# Computed Effects of Sequence Edits in an Antibody Fv against a DUF4180 Domain-Containing Protein

The target is a DUF4180 domain-containing protein from Alphaproteobacteria; the sequence shown may be one domain of it.

Target sequence: MTHLETLHDTPVLVFEAEGPKLDEHSVNDVLSEAWSADATWLAIPLERLAPGFLDLKTRMAGEVIQKFTNYRVGVAFVGDVTPWTGASTSLRDFVRESNRGRAVWFVLDRAEFEARLADTCASAT

Starting antibody Fv, VH then VL: VH: QVQLQQSGPEDVKPGASVKISCKASGYSVSNPFYAWNWVKQSPGKGLEWLAHILLRPPPEYNPSLKSRATLTVDKSSSTVYLELRSLTSEDSSVYYCARKDFEGSIEAMDYWGQGTTVTVSS VL: DIVMTQTPSSLPVSLGDQASISCRSSQSLTDIYGNVYLEWYLQKPGQSPKLLIYKASNRFSGVPDRFSGSGSGTDFTLKISRVEAEDLGIYYCFQTLQAPYTFGAGTKLELK

Computed backbone of the complex, before any changes:
Amino acid sequence: MTHLETLHDTPVLVFEAEGPKLDEHSVNDVLSEAWSADATWLAIPLERLAPGFLDLKTRMAGEVIQKFTNYRVGVAFVGDVTPWTGASTSLRDFVRESNRGRAVWFVLDRAEFEARLADTCASAT
Amino acid sequence: QVQLQQSGPEDVKPGASVKISCKASGYSVSNPFYAWNWVKQSPGKGLEWLAHILLRPPPEYNPSLKSRATLTVDKSSSTVYLELRSLTSEDSSVYYCARKDFEGSIEAMDYWGQGTTVTVSS
Amino acid sequence: DIVMTQTPSSLPVSLGDQASISCRSSQSLTDIYGNVYLEWYLQKPGQSPKLLIYKASNRFSGVPDRFSGSGSGTDFTLKISRVEAEDLGIYYCFQTLQAPYTFGAGTKLELK
Repeated sequence: MTHLETLHDTPVLVFEAEGPKLDEHSVNDVLSEAWSADATWLAIPLERLAPGFLDLKTRMAGEVIQKFTNYRVGVAFVGDVTPWTGASTSLRDFVRESNRGRAVWFVLDRAEFEARLADTCASAT
Repeated sequence: QVQLQQSGPEDVKPGASVKISCKASGYSVSNPFYAWNWVKQSPGKGLEWLAHILLRPPPEYNPSLKSRATLTVDKSSSTVYLELRSLTSEDSSVYYCARKDFEGSIEAMDYWGQGTTVTVSS
Repeated sequence: DIVMTQTPSSLPVSLGDQASISCRSSQSLTDIYGNVYLEWYLQKPGQSPKLLIYKASNRFSGVPDRFSGSGSGTDFTLKISRVEAEDLGIYYCFQTLQAPYTFGAGTKLELK
């Protein structure tokens, strides 16, 4: 299940926790859904991530992110990633570097996503 | 078989506009995972990426075009267009269209048109 | 803009020789996610460019296995293990990390 919301004049496709898992095989379905909704950003809860997504050895996150980047679709992964970043220095660095950018975010909750989106939109003006 | 057929040569005066077409056959241009690129090659020179257009995101242009170009897609005719305005002799080149397919893992310009020669002379 | 520096500009060979073409970028083409944004194209005389290598090292369909691409970061190499007459033409590297996407100046592979 997904629904479209406009946050800070930005169309965001918000994913609910139940539904198909995101991986390198399903990313095109997610992009198709974003385009059908005219969304430029995705908010994806961690529950929607396939097993191994947050394991960098699988390369799943990198491949998925490349697809979103190629199509200029922003993505926020919403939820507490500390169970994974606590166990992996490489993932901790990955999350930190992503969060320094403008298009791929790992945020704790909806409020953090909205705050980042507001700052990014204000800076672009 | 995927084929990209470009419009024929153009011989124009400085200050004119041209609209180059690139017709795709053997697949649907309605596929949102295809990007249509334009690449310029001046006589005796290398290649310059000019622009690309996808079905949904806004087109992206090389700043070297100085806002003189417009890309459009006509889904009903499976045709992509490059319009270049305010032409100068610097625009005399061969112009290639190329498809980039993001659906799979290649994500590179795998099919190219035959090229369209544009000659700008006074 | 990312500058792509190809060397040599001209590479004279005899048929059967090994050939090696270098491409260096002004910034890393490997992102923090491990993706590599480097491609190689061949343009034969009177023809459109053709894709040879994508993502630095993957051969496109129908490209002979005598072609191999390697490299990461800022330094990339295209090798031809045994040059054949059909390999003659101009080779271009191309980056797709950051718009405007940019080609190298080209390397002309030609007979001695």

Nothing here was measured in a laboratory: the structures are computed models, and each effect is called from a structure prediction model's own score for the interface. Residues are numbered sequentially along each chain shown, not by an antibody scheme.

1. The first variant carries three VH edits: Tyr34→Asp in CDR-H1, His52→Tyr in CDR-H2 and Phe102→Leu in CDR-H3. Together they are computed to be favorable, and all three are carried forward. Tyr34 only grazes the target's Tyr71, and Asp34 has no steady contact. His52 touches nothing steadily, while Tyr52 lightly meets target Arg72. Leu102 keeps the packing of Phe102 on target Asn70 and Tyr71 and its backbone hydrogen bond to Lys67, and adds a backbone bond to Tyr71. VH Pro57 loses its packing on Tyr71. These changes are modest, and the contacts do not show which edit matters.

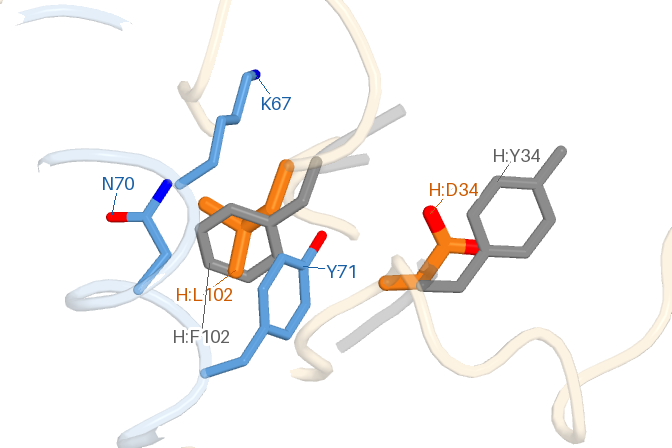
Close-up of VH Phe102→Leu and Tyr34→Asp, with the old side chains in gray, the new ones in orange and target residues Lys67, Asn70 and Tyr71 in blue. These views use one predicted model apiece and draw its polar contacts as dashes; the description keeps to bonds found in a majority of the models.

2. The next variant combines VH Arg56→Ser in CDR-H2 with VL Ile32→Trp and Tyr33→Phe in CDR-L1. The set is computed to be strongly unfavorable, and the running best stays as it was. In that design, Arg56 packs on target Trp35, hydrogen-bonds to its backbone and forms a salt bridge with Asp38. VL Ile32 packs on target Glu97, and VL Tyr33 packs on Ile65 and Phe94 and hydrogen-bonds to Ser98. With the edits, the model no longer places the antibody with confidence, so there are no new contacts to read. This variant alone cannot assign the loss to any one edit.

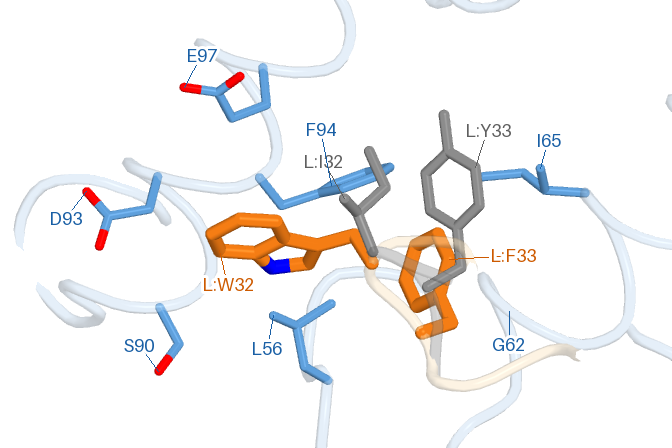
Close-up of VL Tyr33→Phe and Ile32→Trp, with target residues Leu56, Gly62, Ile65, Ser90, Asp93, Phe94 and Glu97.

3. Here VH Arg56→Ser stands alone. By itself it is computed to be strongly unfavorable, and it is not kept. Again the placement of the antibody becomes unreliable, and the Arg56 contacts with target Trp35 and Asp38 cannot be traced in the variant. The likely reason is that serine is short and uncharged, so it cannot replace the salt bridge to Asp38 or the reach of arginine. The edit is enough on its own to produce a large predicted loss.

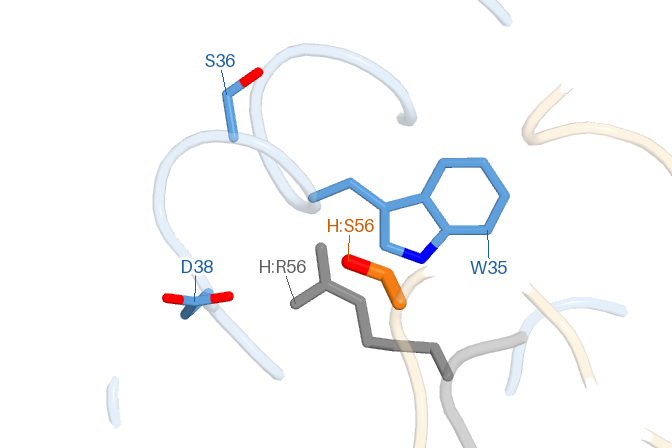
Close-up of VH Arg56→Ser, with target residues Trp35, Ser36 and Asp38.

4. VL Ala99→Leu enlarges a side chain in CDR-L3. It is computed to be neutral, and the running best is unchanged. Neither Ala99 nor Leu99 has a steady contact with the target, which fits the absence of an effect. The one gain is elsewhere, where VH Glu60 now packs on target Arg72.

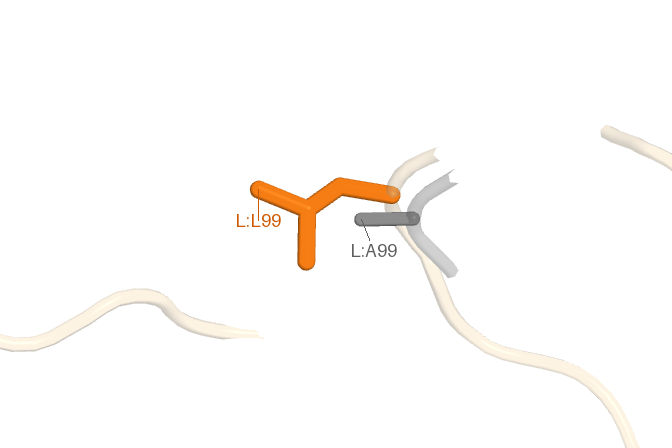
Close-up of VL Ala99→Leu, with no target residue close enough to be drawn.

5. Three VH edits come together in this variant: Phe33→Trp in CDR-H1, and Leu102→Tyr and Gly104→Asp in CDR-H3. The combination is computed to be strongly unfavorable and is set aside. In the running best, Phe33 packs on target Asn28, Leu31, Trp35 and Tyr71 and makes a backbone hydrogen bond to Tyr71. Leu102 packs on Asn70 and Tyr71, with backbone bonds to Lys67 and Tyr71, and the Gly104 backbone also bonds to Lys67. The edited antibody has no reliable placement. All three edits add bulk at positions already touching the target, so crowding is a possible cause, but the variant does not separate them.

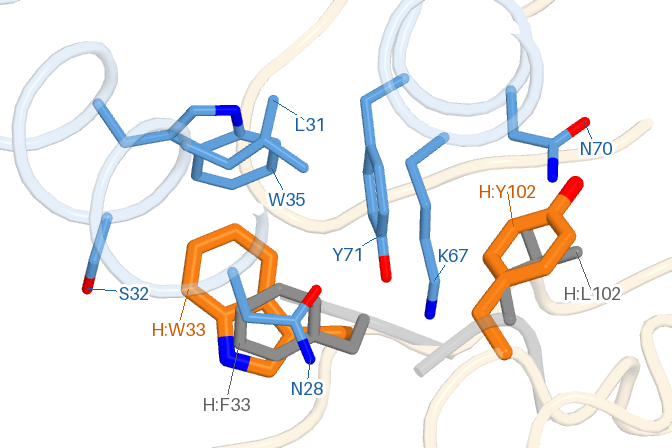
Close-up of VH Phe33→Trp and Leu102→Tyr, with target residues Asn28, Leu31, Ser32, Trp35, Lys67, Asn70 and Tyr71.

6. VL Tyr33→Phe, in CDR-L1, is now tried without partners. Its computed effect is neutral, so it is not carried forward. Tyr33 packs on target Ile65 and Phe94 and hydrogen-bonds to Ser98. Phe33 gives up the bond to Ser98 and the packing on Ile65, keeps Phe94, and gains packing on Leu56, Ala61 and Gly62 plus a backbone bond to Arg59. VL Asn35 also gains a hydrogen bond to Arg59. The added nonpolar packing may roughly offset the lost polar contact.

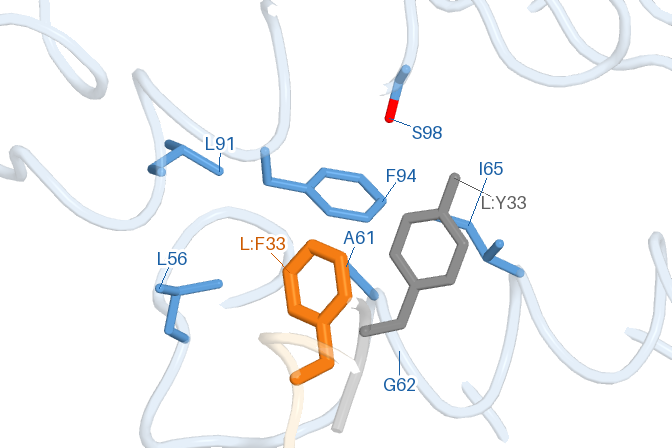
Close-up of VL Tyr33→Phe, with target residues Leu56, Ala61, Gly62, Ile65, Leu91, Phe94 and Ser98.

7. VH Pro57→Gly removes a side chain from CDR-H2. The edit is computed to be neutral, and Pro57 stays. The proline only grazes target Tyr71 and Arg72, and the glycine still grazes Arg72, so little contact is at stake. VL Tyr33 gains a backbone hydrogen bond to target Arg59, with no predicted benefit overall.

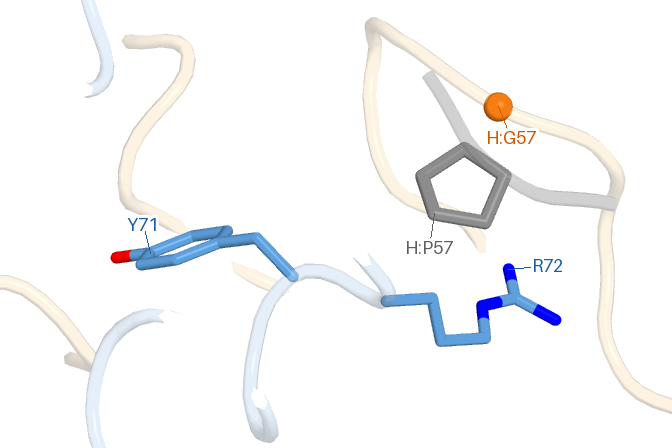
Close-up of VH Pro57→Gly, with target residues Tyr71 and Arg72.

8. With VH Gly104→Val, a branched side chain enters CDR-H3. This is computed to be unfavorable, and glycine is retained. The Gly104 backbone hydrogen bond to target Lys67 disappears, leaving Val104 with only a slight touch on that residue. VH Tyr52 gains packing on Arg72, while VH Phe33 loses its contact with Leu31. The added bulk of valine probably interferes with the close backbone contact to Lys67.

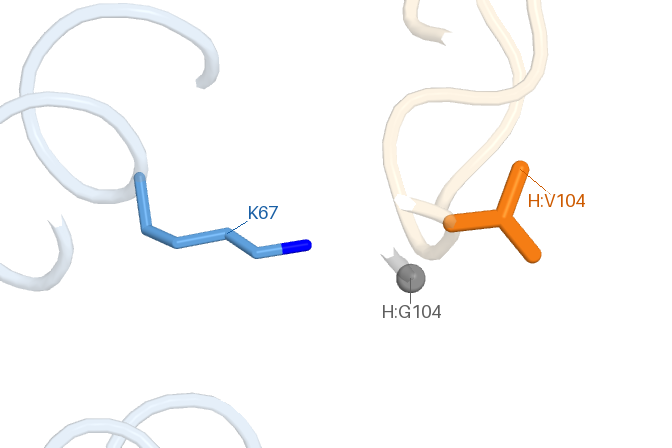
Close-up of VH Gly104→Val, with target residue Lys67.

9. This variant joins VH Glu103→Asp in CDR-H3 to VL Tyr33→Leu and Tyr37→Lys in CDR-L1. The result is computed to be unfavorable, and none of the three is kept. Glu103 makes backbone bonds to target Asn28 and Lys67; Asp103 retains contact with both, adds a salt bridge to Lys67 and a backbone bond to Tyr71. VL Leu33 loses the hydrogen bond to Ser98 but packs on Gly62, Ile65, Gln66 and Phe94. VL Tyr37 packs on Gln66, whereas Lys37 scarcely meets it. Nearby, the VH Gly104 backbone bond to Lys67 and the VH Glu107 bond to Gln66 are lost, and the backbone bond of VH Leu102 moves from Tyr71 to Asn70. The lost aromatic packing at VL 37 may contribute, but the edits are not isolated.

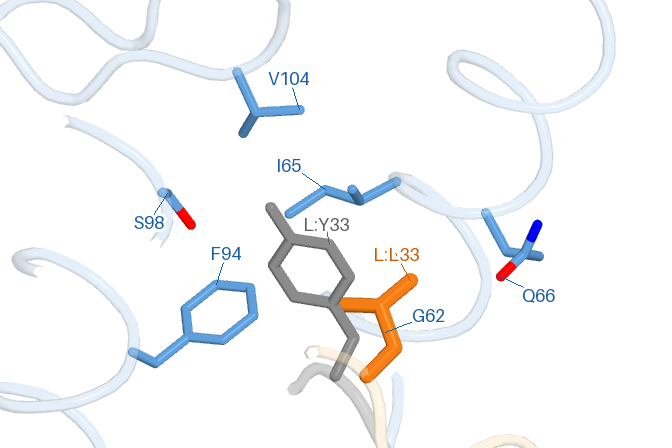
Close-up of VL Tyr33→Leu, with target residues Gly62, Ile65, Gln66, Phe94, Ser98 and Val104.

10. VH Phe33→Tyr in CDR-H1 is combined with VH Leu102→Asn and Glu103→Leu in CDR-H3. As a group, the edits are computed to be strongly unfavorable, and the running best stands. Phe33 and Leu102 both pack on target Tyr71, and Glu103 makes backbone bonds to Asn28 and Lys67. No dependable placement remains after the edits. The first two put polar groups where nonpolar side chains pack, which may hurt, though the share of each edit is unknown.

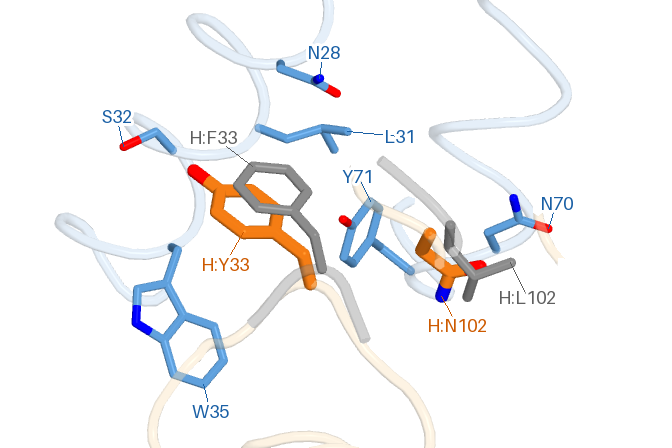
Close-up of VH Phe33→Tyr and Leu102→Asn, with target residues Asn28, Leu31, Ser32, Trp35, Asn70 and Tyr71.

11. Next come VH Glu103→Gln in CDR-H3 and VL Tyr33→Arg and Gly34→Pro in CDR-L1. Taken together they are computed to be neutral, and none is adopted. Gln103 exchanges the backbone bonds to target Asn28 and Lys67 for one to Tyr71. VL Arg33 loses Ile65 and Ser98 but keeps Phe94, packs on Gly62 and hydrogen-bonds to Gln66. VL Pro34 packs on Arg59, which Gly34 only grazes. Elsewhere, VL Tyr37 gains a hydrogen bond to Gln66 and VH Glu107 loses one. Gains and losses appear to balance, but individual effects could be hidden.

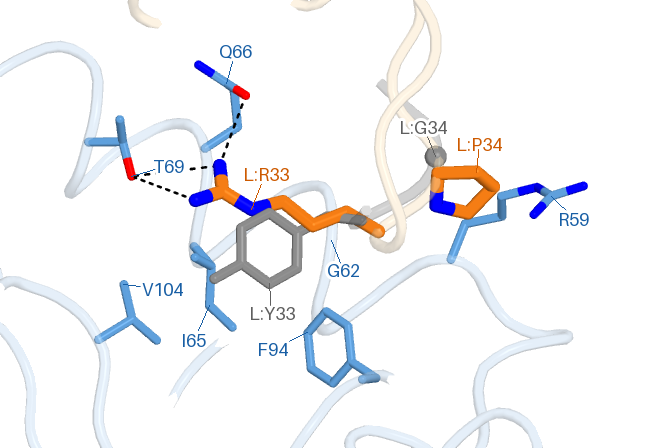
Close-up of VL Tyr33→Arg and Gly34→Pro, with target residues Arg59, Gly62, Ile65, Gln66, Thr69, Phe94 and Val104.

12. VH Pro32→Leu in CDR-H1, VH Ser105→Asp in CDR-H3 and VL Asn35→Lys in CDR-L1 form the next set. It is computed to be strongly unfavorable and is dropped. Pro32 packs on target Trp35, and Ser105 lightly touches Lys67. VL Asn35 packs on Gln66 and hydrogen-bonds to it and to the backbone of Gly62. The edited antibody cannot be placed reliably. Lysine is longer than asparagine and charged, so it may not fit the same role, but the three edits remain unseparated.

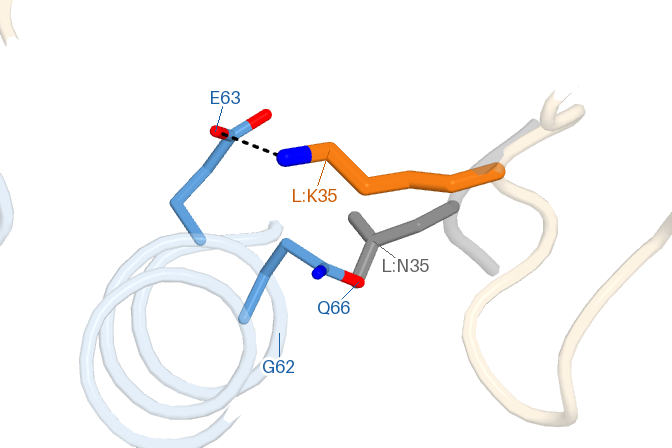
Close-up of VL Asn35→Lys, with target residues Gly62, Glu63 and Gln66.

13. VH Phe33→Tyr is tested alone. It is computed to be unfavorable, and phenylalanine remains. Tyr33 still packs on target Asn28, Trp35 and Tyr71 and keeps the backbone bond to Tyr71; only the packing on Leu31 is lost. A plausible reason is that the added hydroxyl suits this largely nonpolar contact poorly and gains no listed hydrogen bond.

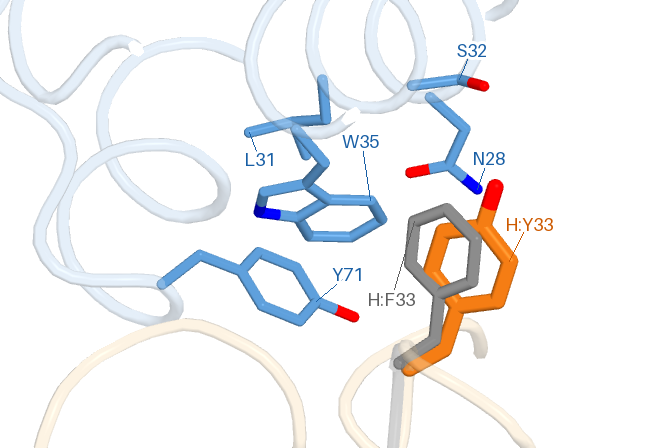
Close-up of VH Phe33→Tyr, with target residues Asn28, Leu31, Ser32, Trp35 and Tyr71.

14. This variant has VH Ala35→Val in CDR-H1, VH Glu60→Tyr in CDR-H2 and VL Leu97→Phe in CDR-L3. The trio is computed to be strongly favorable, and all three edits join the running best. The antibody also shifts on the target. Val35 packs on Tyr71, where Ala35 had no steady contact. Tyr60 packs on Arg72 in place of the Glu60 salt bridge. VL Phe97 packs on Gln66 and makes a backbone bond to it, while Leu97 did neither. VH Tyr52 now packs on Tyr71 and hydrogen-bonds to the backbone of Asn70. In exchange, VH Pro32 leaves Trp35, and VH Phe33 loses Leu31 and its backbone bond to Tyr71 but reaches Ser32. The larger side chains probably help by adding contact, though their separate shares are unknown.

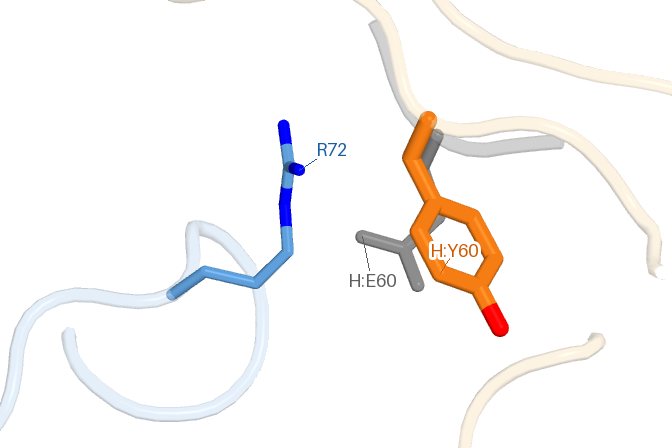
Close-up of VH Glu60→Tyr, with the old binder laid onto the new pose and target residue Arg72 drawn.

15. VL Tyr33→Phe returns, now in the shifted pose. This time it is computed to be favorable, and it is carried forward. Tyr33 packs on target Leu56, Arg59, Ala61 and Gly62; Phe33 keeps all four and adds Phe94. In this pose Tyr33 has no listed hydrogen bond to lose, which may explain why the edit helps here but was neutral before.

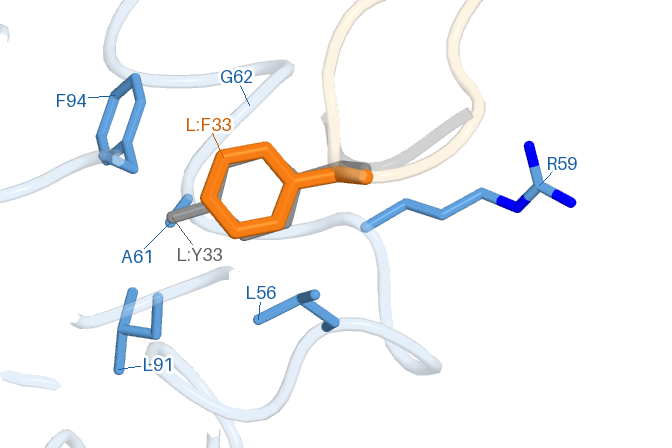
Close-up of VL Tyr33→Phe, with target residues Leu56, Arg59, Ala61, Gly62, Leu91 and Phe94.

The last variant is the overall best. Relative to the start, it carries VH Tyr34→Asp, Ala35→Val, His52→Tyr, Glu60→Tyr and Phe102→Leu, and VL Tyr33→Phe and Leu97→Phe. It is computed to be strongly favorable against the starting design, with a confidently modelled interface.

Final antibody Fv, VH then VL: VH: QVQLQQSGPEDVKPGASVKISCKASGYSVSNPFDVWNWVKQSPGKGLEWLAYILLRPPPYYNPSLKSRATLTVDKSSSTVYLELRSLTSEDSSVYYCARKDLEGSIEAMDYWGQGTTVTVSS VL: DIVMTQTPSSLPVSLGDQASISCRSSQSLTDIFGNVYLEWYLQKPGQSPKLLIYKASNRFSGVPDRFSGSGSGTDFTLKISRVEAEDLGIYYCFQTFQAPYTFGAGTKLELK

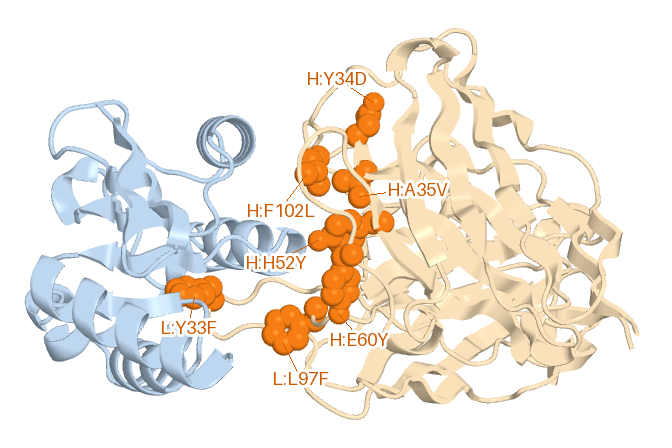
The whole final complex, with the target in pale blue, the binder in pale orange and the side chains that differ from the start as orange spheres.

What this target wants from a binder, as far as the predictions show, is aromatic and nonpolar packing supported by a few well-placed polar contacts. At VH 33, phenylalanine is favored beside target Trp35; tyrosine is unfavorable alone, and tryptophan was tried only in a losing group. VH Val35, Tyr52 and Leu102 gather around Tyr71, and Tyr60 covers Arg72, though all four arrived in groups. At VH 56, the predictions favor a long, charged arginine over serine. That test precedes the pose shift, after which Arg56 hydrogen-bonds to Ser36 instead of pairing with Asp38.

On the VL side, phenylalanine at 33 suits the nonpolar patch around Leu56, Ala61 and Phe94, with a benefit that depends on the pose. Phe97 and Tyr37 pack on Gln66, and Asn35 meets Arg59. VH Glu107 pairs with Lys67 but was never varied.

The predictions advise against valine at VH 104, at least in the earlier pose. They also urge caution with lysine at VL 35 or 37 and asparagine at VH 102, each seen only in losing groups. VH 103 gives no clear rule, and edits at VH 57 or VL 99 offer little.